An aspartate on an exposed strand supplies the one salt bridge between the starting nanobody and its target, a WbuC cupin fold metalloprotein from Piscirickettsia. Nothing here is measured in a lab: the structures are predicted, and each effect is judged from a model's assessment of the interface.

Target sequence: MNTVIDQDLLYTLSAQAAALPRKRTHLNFHTDSHAQCHRLLIAIEPGSYVRPHYHADHEKDETLLILKGHLGLLYFDKSGTVTDTFILNPNNIIGTTIPHGQLHSVIALTPGTVFFESKAGPYHPPQPHEIAHFAPAENTPEADSYLQALSQLFDNQHLA

Starting nanobody: QVQLQESGGGLVQAGGSLRLSCTTSGFTYGMVHLSWFRQAPGEEREFVGEIRWNGGRTRYADSVKGRFTISRDNAKNTFYLQMNSLKTEDTAVYYCARGGGVYVGRGFKSVYDPWGQGTQVTVSS

Backbone model:
């Protein structure tokens, strides 16, 4: 297991993400899905679509810390209205904790975006009610249009 | 849990200036945009202008372009509406409102919640 998070690791993960059709990948620091504390790096590239979702389990608040690049975080209400947007970058809003029950998604605003994520384990597959049915499924033409529209909510940013 | 409160309204002569404030509470970094509206007696609320949280881009209704300017002070959690060259037609209750976005198939359309309580602006001739 790699015990150091350095710039070379982050660049390697970003290169791996860029080579994948999903445009994202992860590196788990926990042993397996049964672990009680999940800690991971996520490398995400522009064009990667994460369907809006939430975690119903009251123990699964999720903490994100941006390590490289710029991450757009969006919150939704149950009707699918975007209620909040955040730009996370290492020089401004560095991180946040997403409460359980909060509908959210993330998008990479710049190439080479990498963040750390922590939440309680064990892993369970998303339940149907945890996935936002107001939003398109991954790998559909509708998802491409939706992702483009979400990204435009961050246009005219000064990526500081 | 965002709450909005307007202040700075009052009586002003035509040609004068006035600055309204919208003080926000709660976490303001998440707001999509902040908009100003106004409502004259017997009229529907009308859009005045907005400032996007990300990037600070502004836009204005044609009736106020060049006369009104929206700005923000993040340290004070406050947005401002600077109104110059005021006209009697600018008399209204002014509201600030938090904007969000609804997906409409090709982009996002603004929706507004919550609203402030409003502040009266009266422009005398």
């Amino acid at each position: 297991m790699n015990t150091v998070i350095d710039q070379d690791l982050l660049y390697t993960l970003s290169a791996q993400a860029a080579a994948l059709p999903r445009k994202r990948t992860h590196l788990n620091f926990h042993t397996d899905s049964h672990a009680q504390c999940h800690r991971l790096l996520i490398a995400i590239e522009p064009g990667s679509y994460v369907r809006p979702h939430y975690h119903a389990d009251h123990e699964k608040d999720e903490t994100l810390l941006i390590l490289k690049g710029h991450l757009g975080l969006l919150y939704f209400d149950k009707s699918g209205t975007v209620t909040d947007t955040f730009i996370l970058n290492p020089n401004n809003i560095i991180g946040t904790t997403i409460p359980h029950g909060q509908l959210h998604s993330v998008i990479a605003l710049t190439p080479g975006t990498v963040f750390f994520e922590s939440k309680a384990g064990p892993y369970h597959p998303p339940q149907p009610h945890e996935i936002a049915h107001f939003a398109p499924a991954e790998n559909t033409p509708e998802a491409d249009s939706y992702l483009q529209a979400l990204s435009q909510l961050f246009d005219n940013q000064h990526l500081a | 849990q965002v709450q909005l409160q307007e202040s700075g309204g009052g009586l002003v002569q035509a040609g004068g200036s006035l600055r309204l404030s919208c003080t926000t509470s709660g976490f303001t970094y998440g707001m999509v945009h902040l908009s100003w509206f106004r409502q004259a007696p017997g009229e529907e609320r009308e859009f005045v202008g907005e400032i996007r949280w990300n990037g600070g881009r502004t836009r204005y209704a044609d009736s106020v372009k060049g006369r009104f300017t929206i700005s923000r002070d993040n340290a004070k959690n406050t947005f401002y509406l600077q109104m110059n060259s005021l006209k009697t037609e600018d008399t209204a209750v002014y509201y600030c409102a938090r904007g969000g976005g609804v997906y409409v198939g090709r982009g996002f359309k603004s929706v507004y919640d919550p609203w402030g309580q409003g502040t009266q602006v009266t422009v005398s001739s």

Numbering runs sequentially along each chain, without an antibody scheme. At the start, the binder's CDR3 pairs R98 with that aspartate, target D84, and rests Y103 and F108 on a neighboring helix. Each round mutates the current lead and is ranked against it.

## Round 1: positions 30 and 57

What do G30→Y in CDR1 and R57→Q in CDR2 do, when G30 only grazes target D84 to F86, and R57 target N156? Predicted affinity decreases sharply. The model cannot place this variant reliably, so contacts offer no explanation.

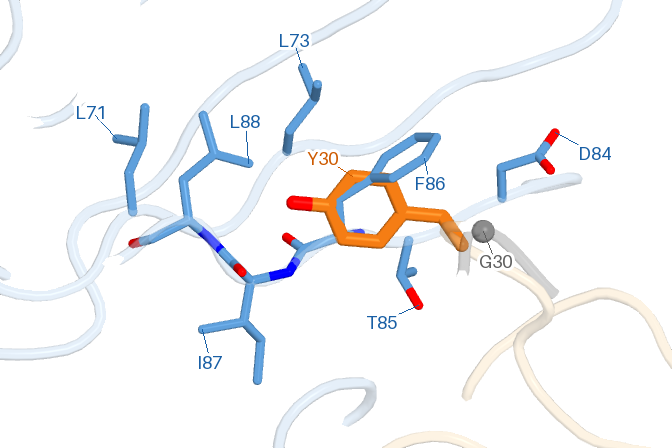
G30→Y, laid onto the earlier pose, with the old residue gray, the new one orange and target residues, including D84 and F86, blue. Dashes in these pictures mark polar contacts in a single prediction; the description keeps to bonds found in a majority of the models.

## Round 2: positions 54 and 101

Binder N54 hydrogen-bonds to target T85 and touches I87, while G101 pairs backbones with target V82. What about N54→S with G101→A? Predicted binding is improved, and both carry forward. A101 keeps the pairing and reaches target L153, while S54 bonds to the backbone of target L153 and D155. Either mutation could be responsible.

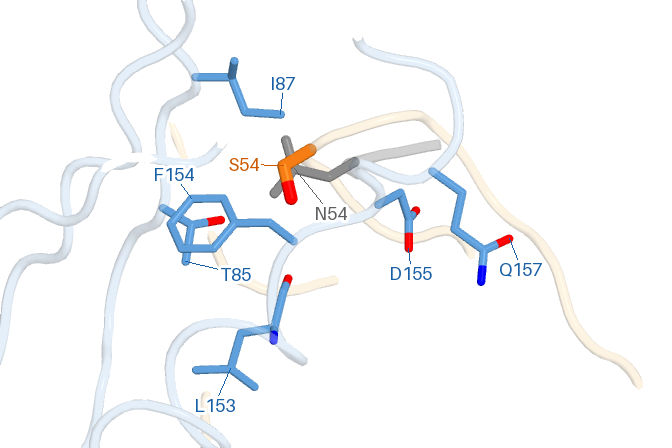
N54→S among target T85, I87, L153 and D155.

## Round 3: position 100

How does G100→K fare, where the glycine just brushes target T81 and V82? It is predicted to strengthen binding and joins the current lead. The lysine lies against target T81 and T83 without a salt bridge, so added packing probably explains the gain, even as S54 loses its bonds to the target backbone.

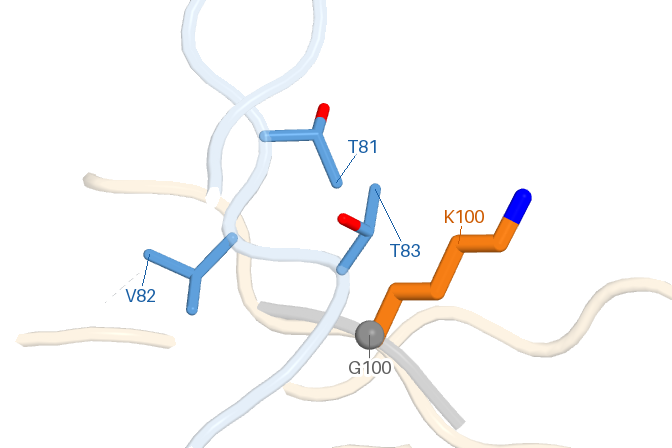
G100→K beside target T81, V82 and T83.

## Round 4: positions 30 and 32

The backbone of binder G30 now bonds to target D84, and V32 covers target V82 to D84. What follows from G30→R with V32→L? The predicted effect is negative. R30 meets target F86 and L32 target T85 instead, suggesting that larger side chains displace CDR1 along the strand.

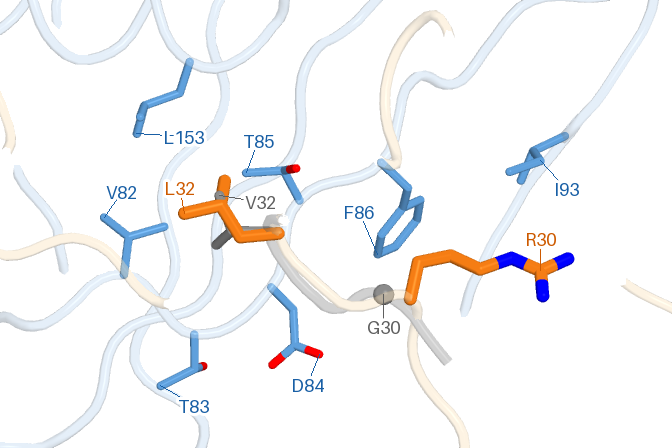
G30→R and V32→L along target V82 to F86.

## Round 5: positions 32 and 55

What if V32→K replaces that same valine, and G55→Q a glycine skimming target I87, D155 and H158? Predicted binding is reduced. Q55 touches target I87, but K32 finds no stable partner and the pose moves, possibly because the valine's packing is gone.

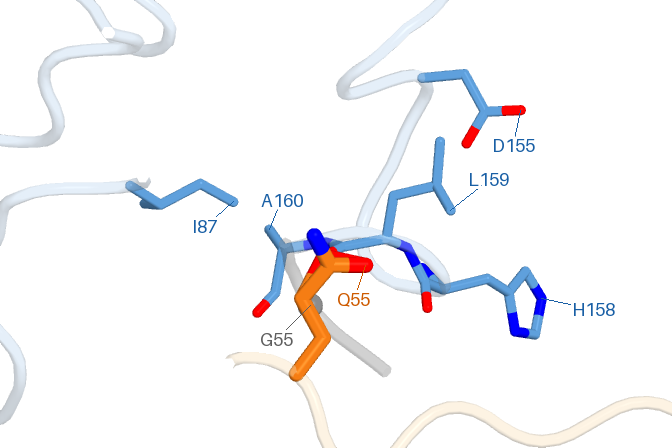
G55→Q near target I87, D155 and H158.

## Round 6: positions 53 and 101

Binder W53 hardly meets target T85, while A101 contacts target V82 and L153. How do W53→K and A101→L compare? The variant is predicted to bind far worse. K53 gains a salt bridge to target D84, but binder R98 loses its bond to the target T83 backbone. Crowding at 101 or competition for the aspartate could be the cause.

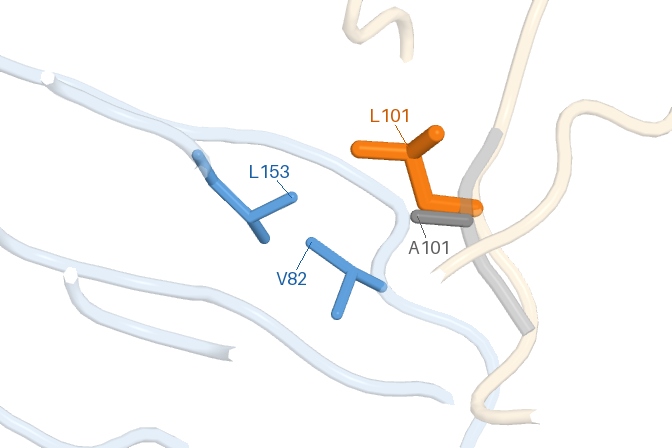
A101→L with target V82 and L153.

## Round 7: position 102

Does V102→N matter, given that the valine leans on target T81? Predicted binding is unchanged, and the valine stays. Asparagine keeps the contact and adds a hydrogen bond, which perhaps only repays the cost of shedding water.

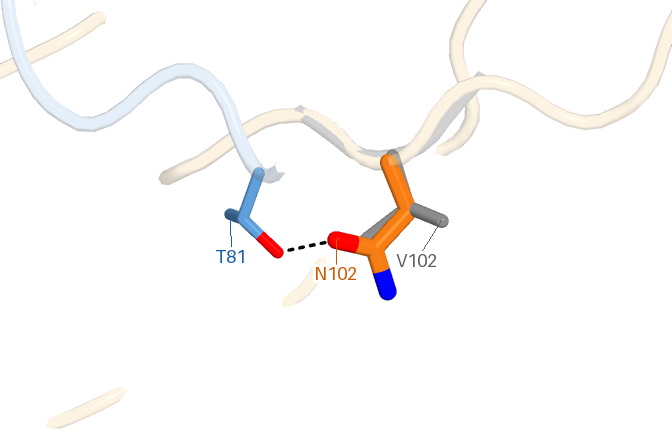
V102→N next to target T81.

## Round 8: positions 54 and 108

Binder S54 sits against target T85, I87 and F154, and F108 against target V82, A149, L150 and L153. What comes of S54→Y with F108→Y? Predicted affinity decreases greatly. Y54 trades target T85 and F154 for I93, while Y108 keeps its neighbors. Too much bulk at 54, or a hydroxyl in a nonpolar pocket at 108, may explain it.

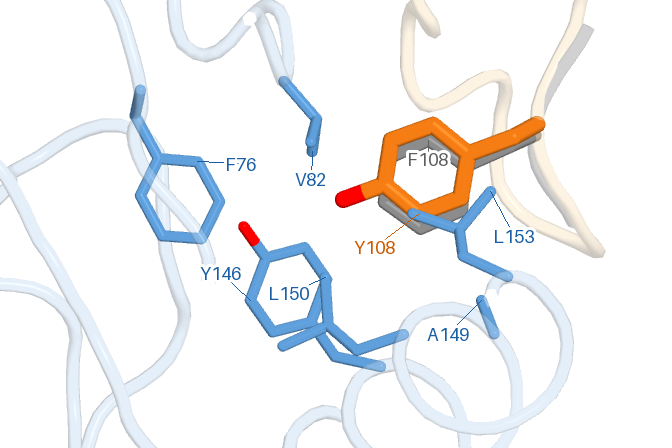
F108→Y among target V82, A149, L150 and L153.

## Round 9: position 52

What does R52→L do, when the arginine hydrogen-bonds to the backbone of target Q152 and L153? The predicted effect is neutral, so R52 remains. Leucine makes little contact, but binder M31 and S54 gain backbone bonds that may compensate.

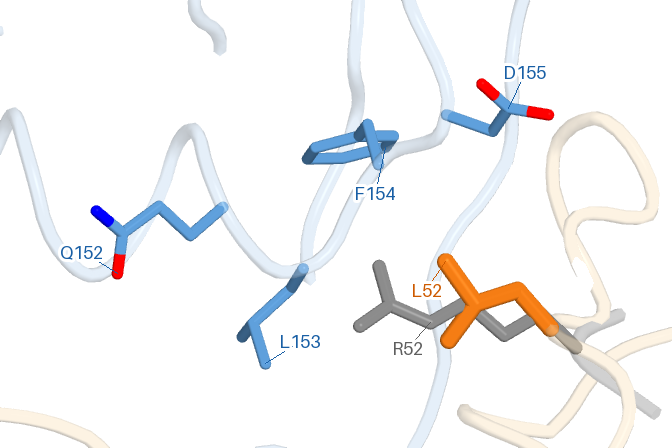
R52→L facing target Q152 to D155.

## Round 10: position 101

What does A101→L do alone, replacing the alanine beside target V82 and L153? It is predicted to weaken binding severely. Both contacts persist, and only the bond from binder R52 to target Q152 disappears. That explains little, though the space may be too tight for leucine.

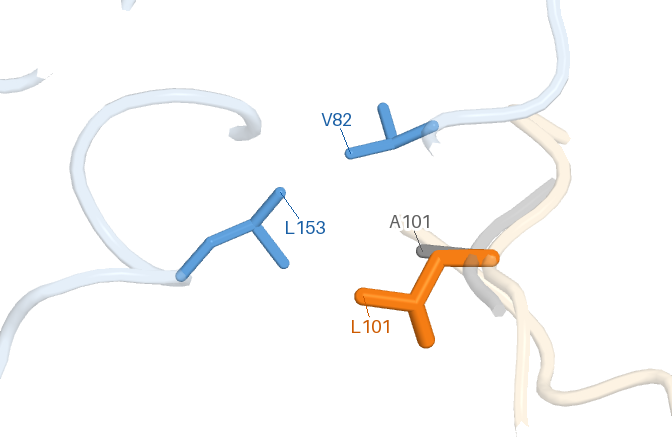
A101→L beside target V82 and L153.

## Round 11: position 107

And G107→M, at a glycine in glancing contact with target A149? Predicted binding is essentially unchanged, and the mutation is left behind. Methionine scarcely engages that alanine either, so it probably faces solvent.

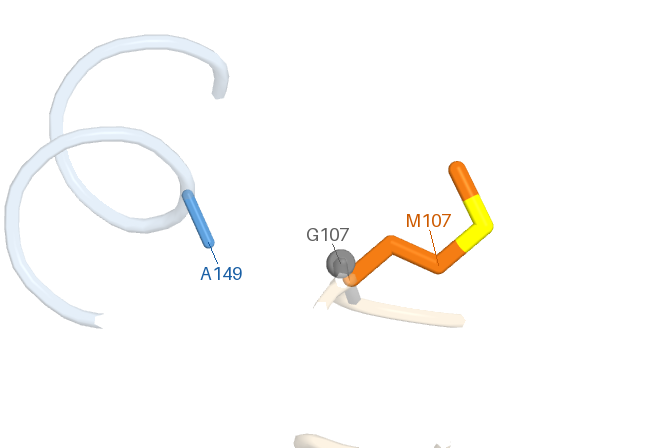
G107→M near target A149.

## Round 12: positions 54 and 57

Binder S54 hydrogen-bonds to target T85 beside I87 and F154, and R57 rests on target D155. What happens with S54→V and R57→N? Predicted affinity increases, and both enter the current lead. V54 packs against the serine's three neighbors, while N57 hydrogen-bonds to target N156 and H158. Binder H33 and E50 also engage this tail of the target. Nonpolar fit and the polar network may both contribute.

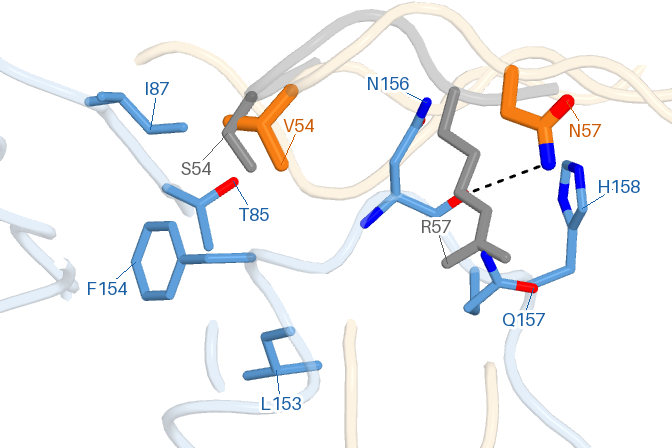
S54→V and R57→N with target T85, I87, F154, N156 and H158.

## Round 13: positions 30 and 109

Binder G30 now only skims target T83, D84 and F86, as K109 does target L159 and A160. How do G30→L and K109→V fare? Predicted binding is greatly reduced. L30 contacts target Y75, D84 and F86, V109 has no lasting partner, and binder E50 releases target H158. Position 30 may need glycine's smallness or flexibility, though it has not been changed alone.

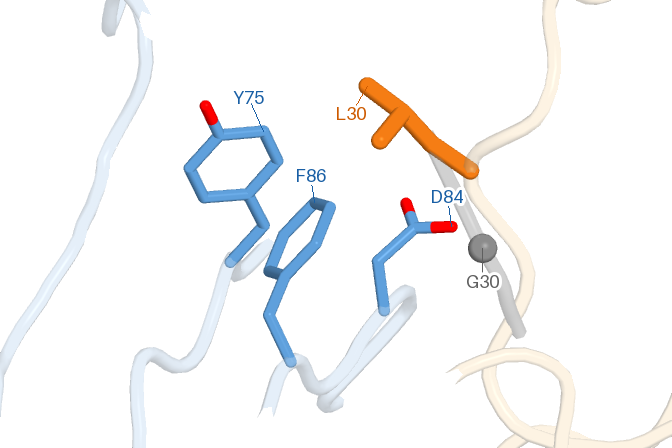
G30→L against target Y75, D84 and F86.

## Round 14: positions 103 and 108

What about Y103→F with F108→W, where Y103 lies on target Y146 and A149, and F108 fills the pocket between strand and helix? The predicted effect is strongly negative. No dependable pose emerges. Tryptophan may overfill the pocket, but the missing tyrosine hydroxyl cannot be excluded.

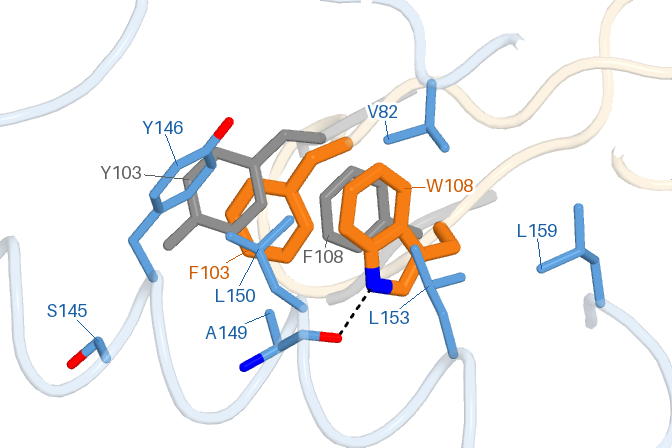
Y103→F and F108→W with target V82, Y146, A149 and L153.

## Round 15: positions 33 and 103

Binder H33 touches target L159, and Y103 the target helix. What do H33→Y and Y103→V bring? This variant is predicted to bind much worse. Y33 loses steady contact, while V103 still meets target Y146 and A149 and adds L150. A looser hold on the tail or the loss of a broad ring at 103 could be to blame.

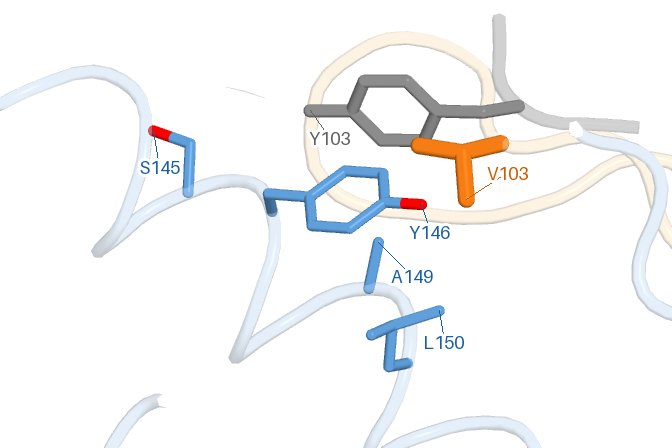
Y103→V by target Y146, A149 and L150.

## Round 16: position 58

What is the effect of T58→G, at a threonine that only brushes target H158? Predicted affinity decreases steeply. G58 makes no stable contact, and binder E50 loses its bond to target H158 as CDR1 sheds strand contacts. The threonine probably supports the shape of CDR2, which glycine would loosen.

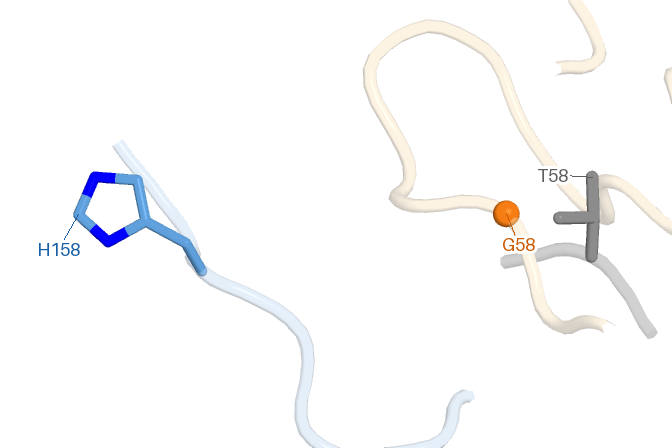
T58→G near target H158.

## Round 17: positions 29 and 52

Binder Y29 leans on target Y75, while R52 now bonds to the backbone of target L153 and Q157 and touches H158. What do Y29→A and R52→L change? Predicted binding is about the same, and neither is kept. A29 still reaches target Y75, and L52 lies along target N156 to H158, suggesting that neither large side chain is essential.

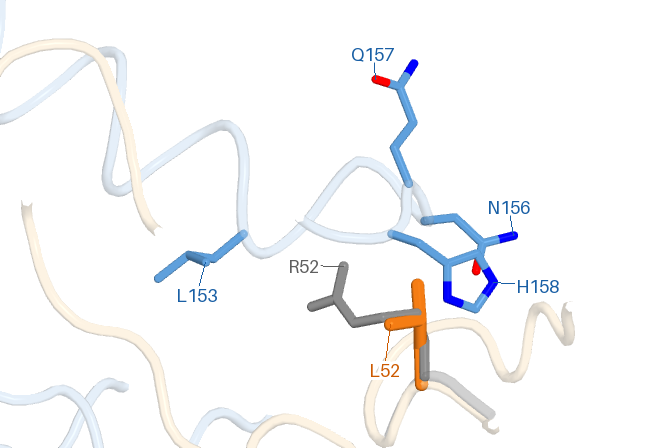
R52→L with target L153, N156, Q157 and H158.

## Round 18: positions 31 and 101

Binder M31 and A101 pair backbones with target T85 and V82, respectively. How does M31→Q with A101→Y turn out? The pair is predicted to weaken binding greatly. Y101 keeps its pairing and presses on target V82 and L153, while Q31 trades its bonds for contact with target F86. Bulk at 101 is again suspect, though the lost bonds may share the blame.

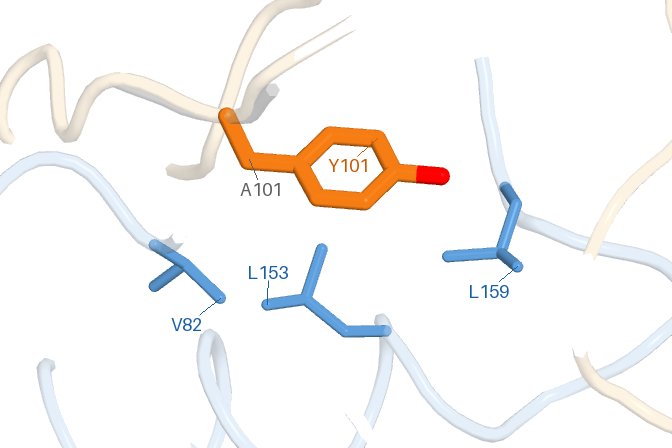
A101→Y among target V82, L153 and L159.

## What does this target want?

The best design overall carries N54→V, R57→N, G100→K and G101→A, and is predicted to bind far better than the start.

Its sequence: QVQLQESGGGLVQAGGSLRLSCTTSGFTYGMVHLSWFRQAPGEEREFVGEIRWVGGNTRYADSVKGRFTISRDNAKNTFYLQMNSLKTEDTAVYYCARGKAVYVGRGFKSVYDPWGQGTQVTVSS

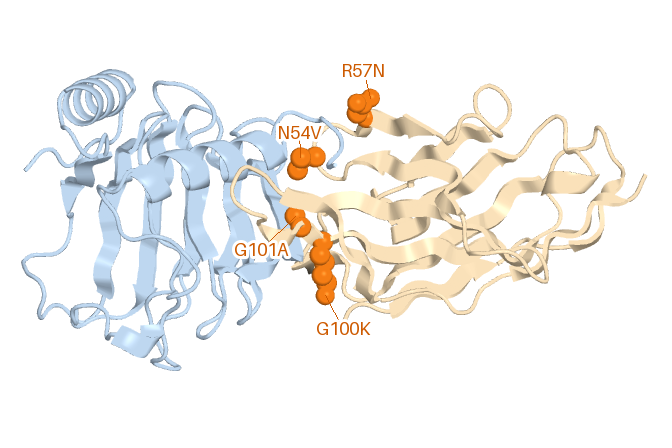
The whole final complex, with the target pale blue, the binder pale orange and side chains that differ from the start as orange spheres.

The predictions favor a binder that holds strand, helix and tail together. On the target strand, binder M31 and A101 pair backbones, R98 supplies the salt bridge, and a long side chain at 100 adds packing. On the helix, the favored binder residues remain the aromatic Y103 and F108. In CDR2, a compact valine at 54 suits the patch of target T85, I87 and F154, alongside an asparagine at 57 that hydrogen-bonds to the tail.

Binder positions 29, 52, 102 and 107 tolerate the replacements tried. The clearest things to avoid are bulk at 101 and glycine at 58. On the weaker evidence of paired mutations, the predictions also favor keeping G30 and V32, avoiding a large ring at 54, and leaving the rings at 103 and 108 as they are.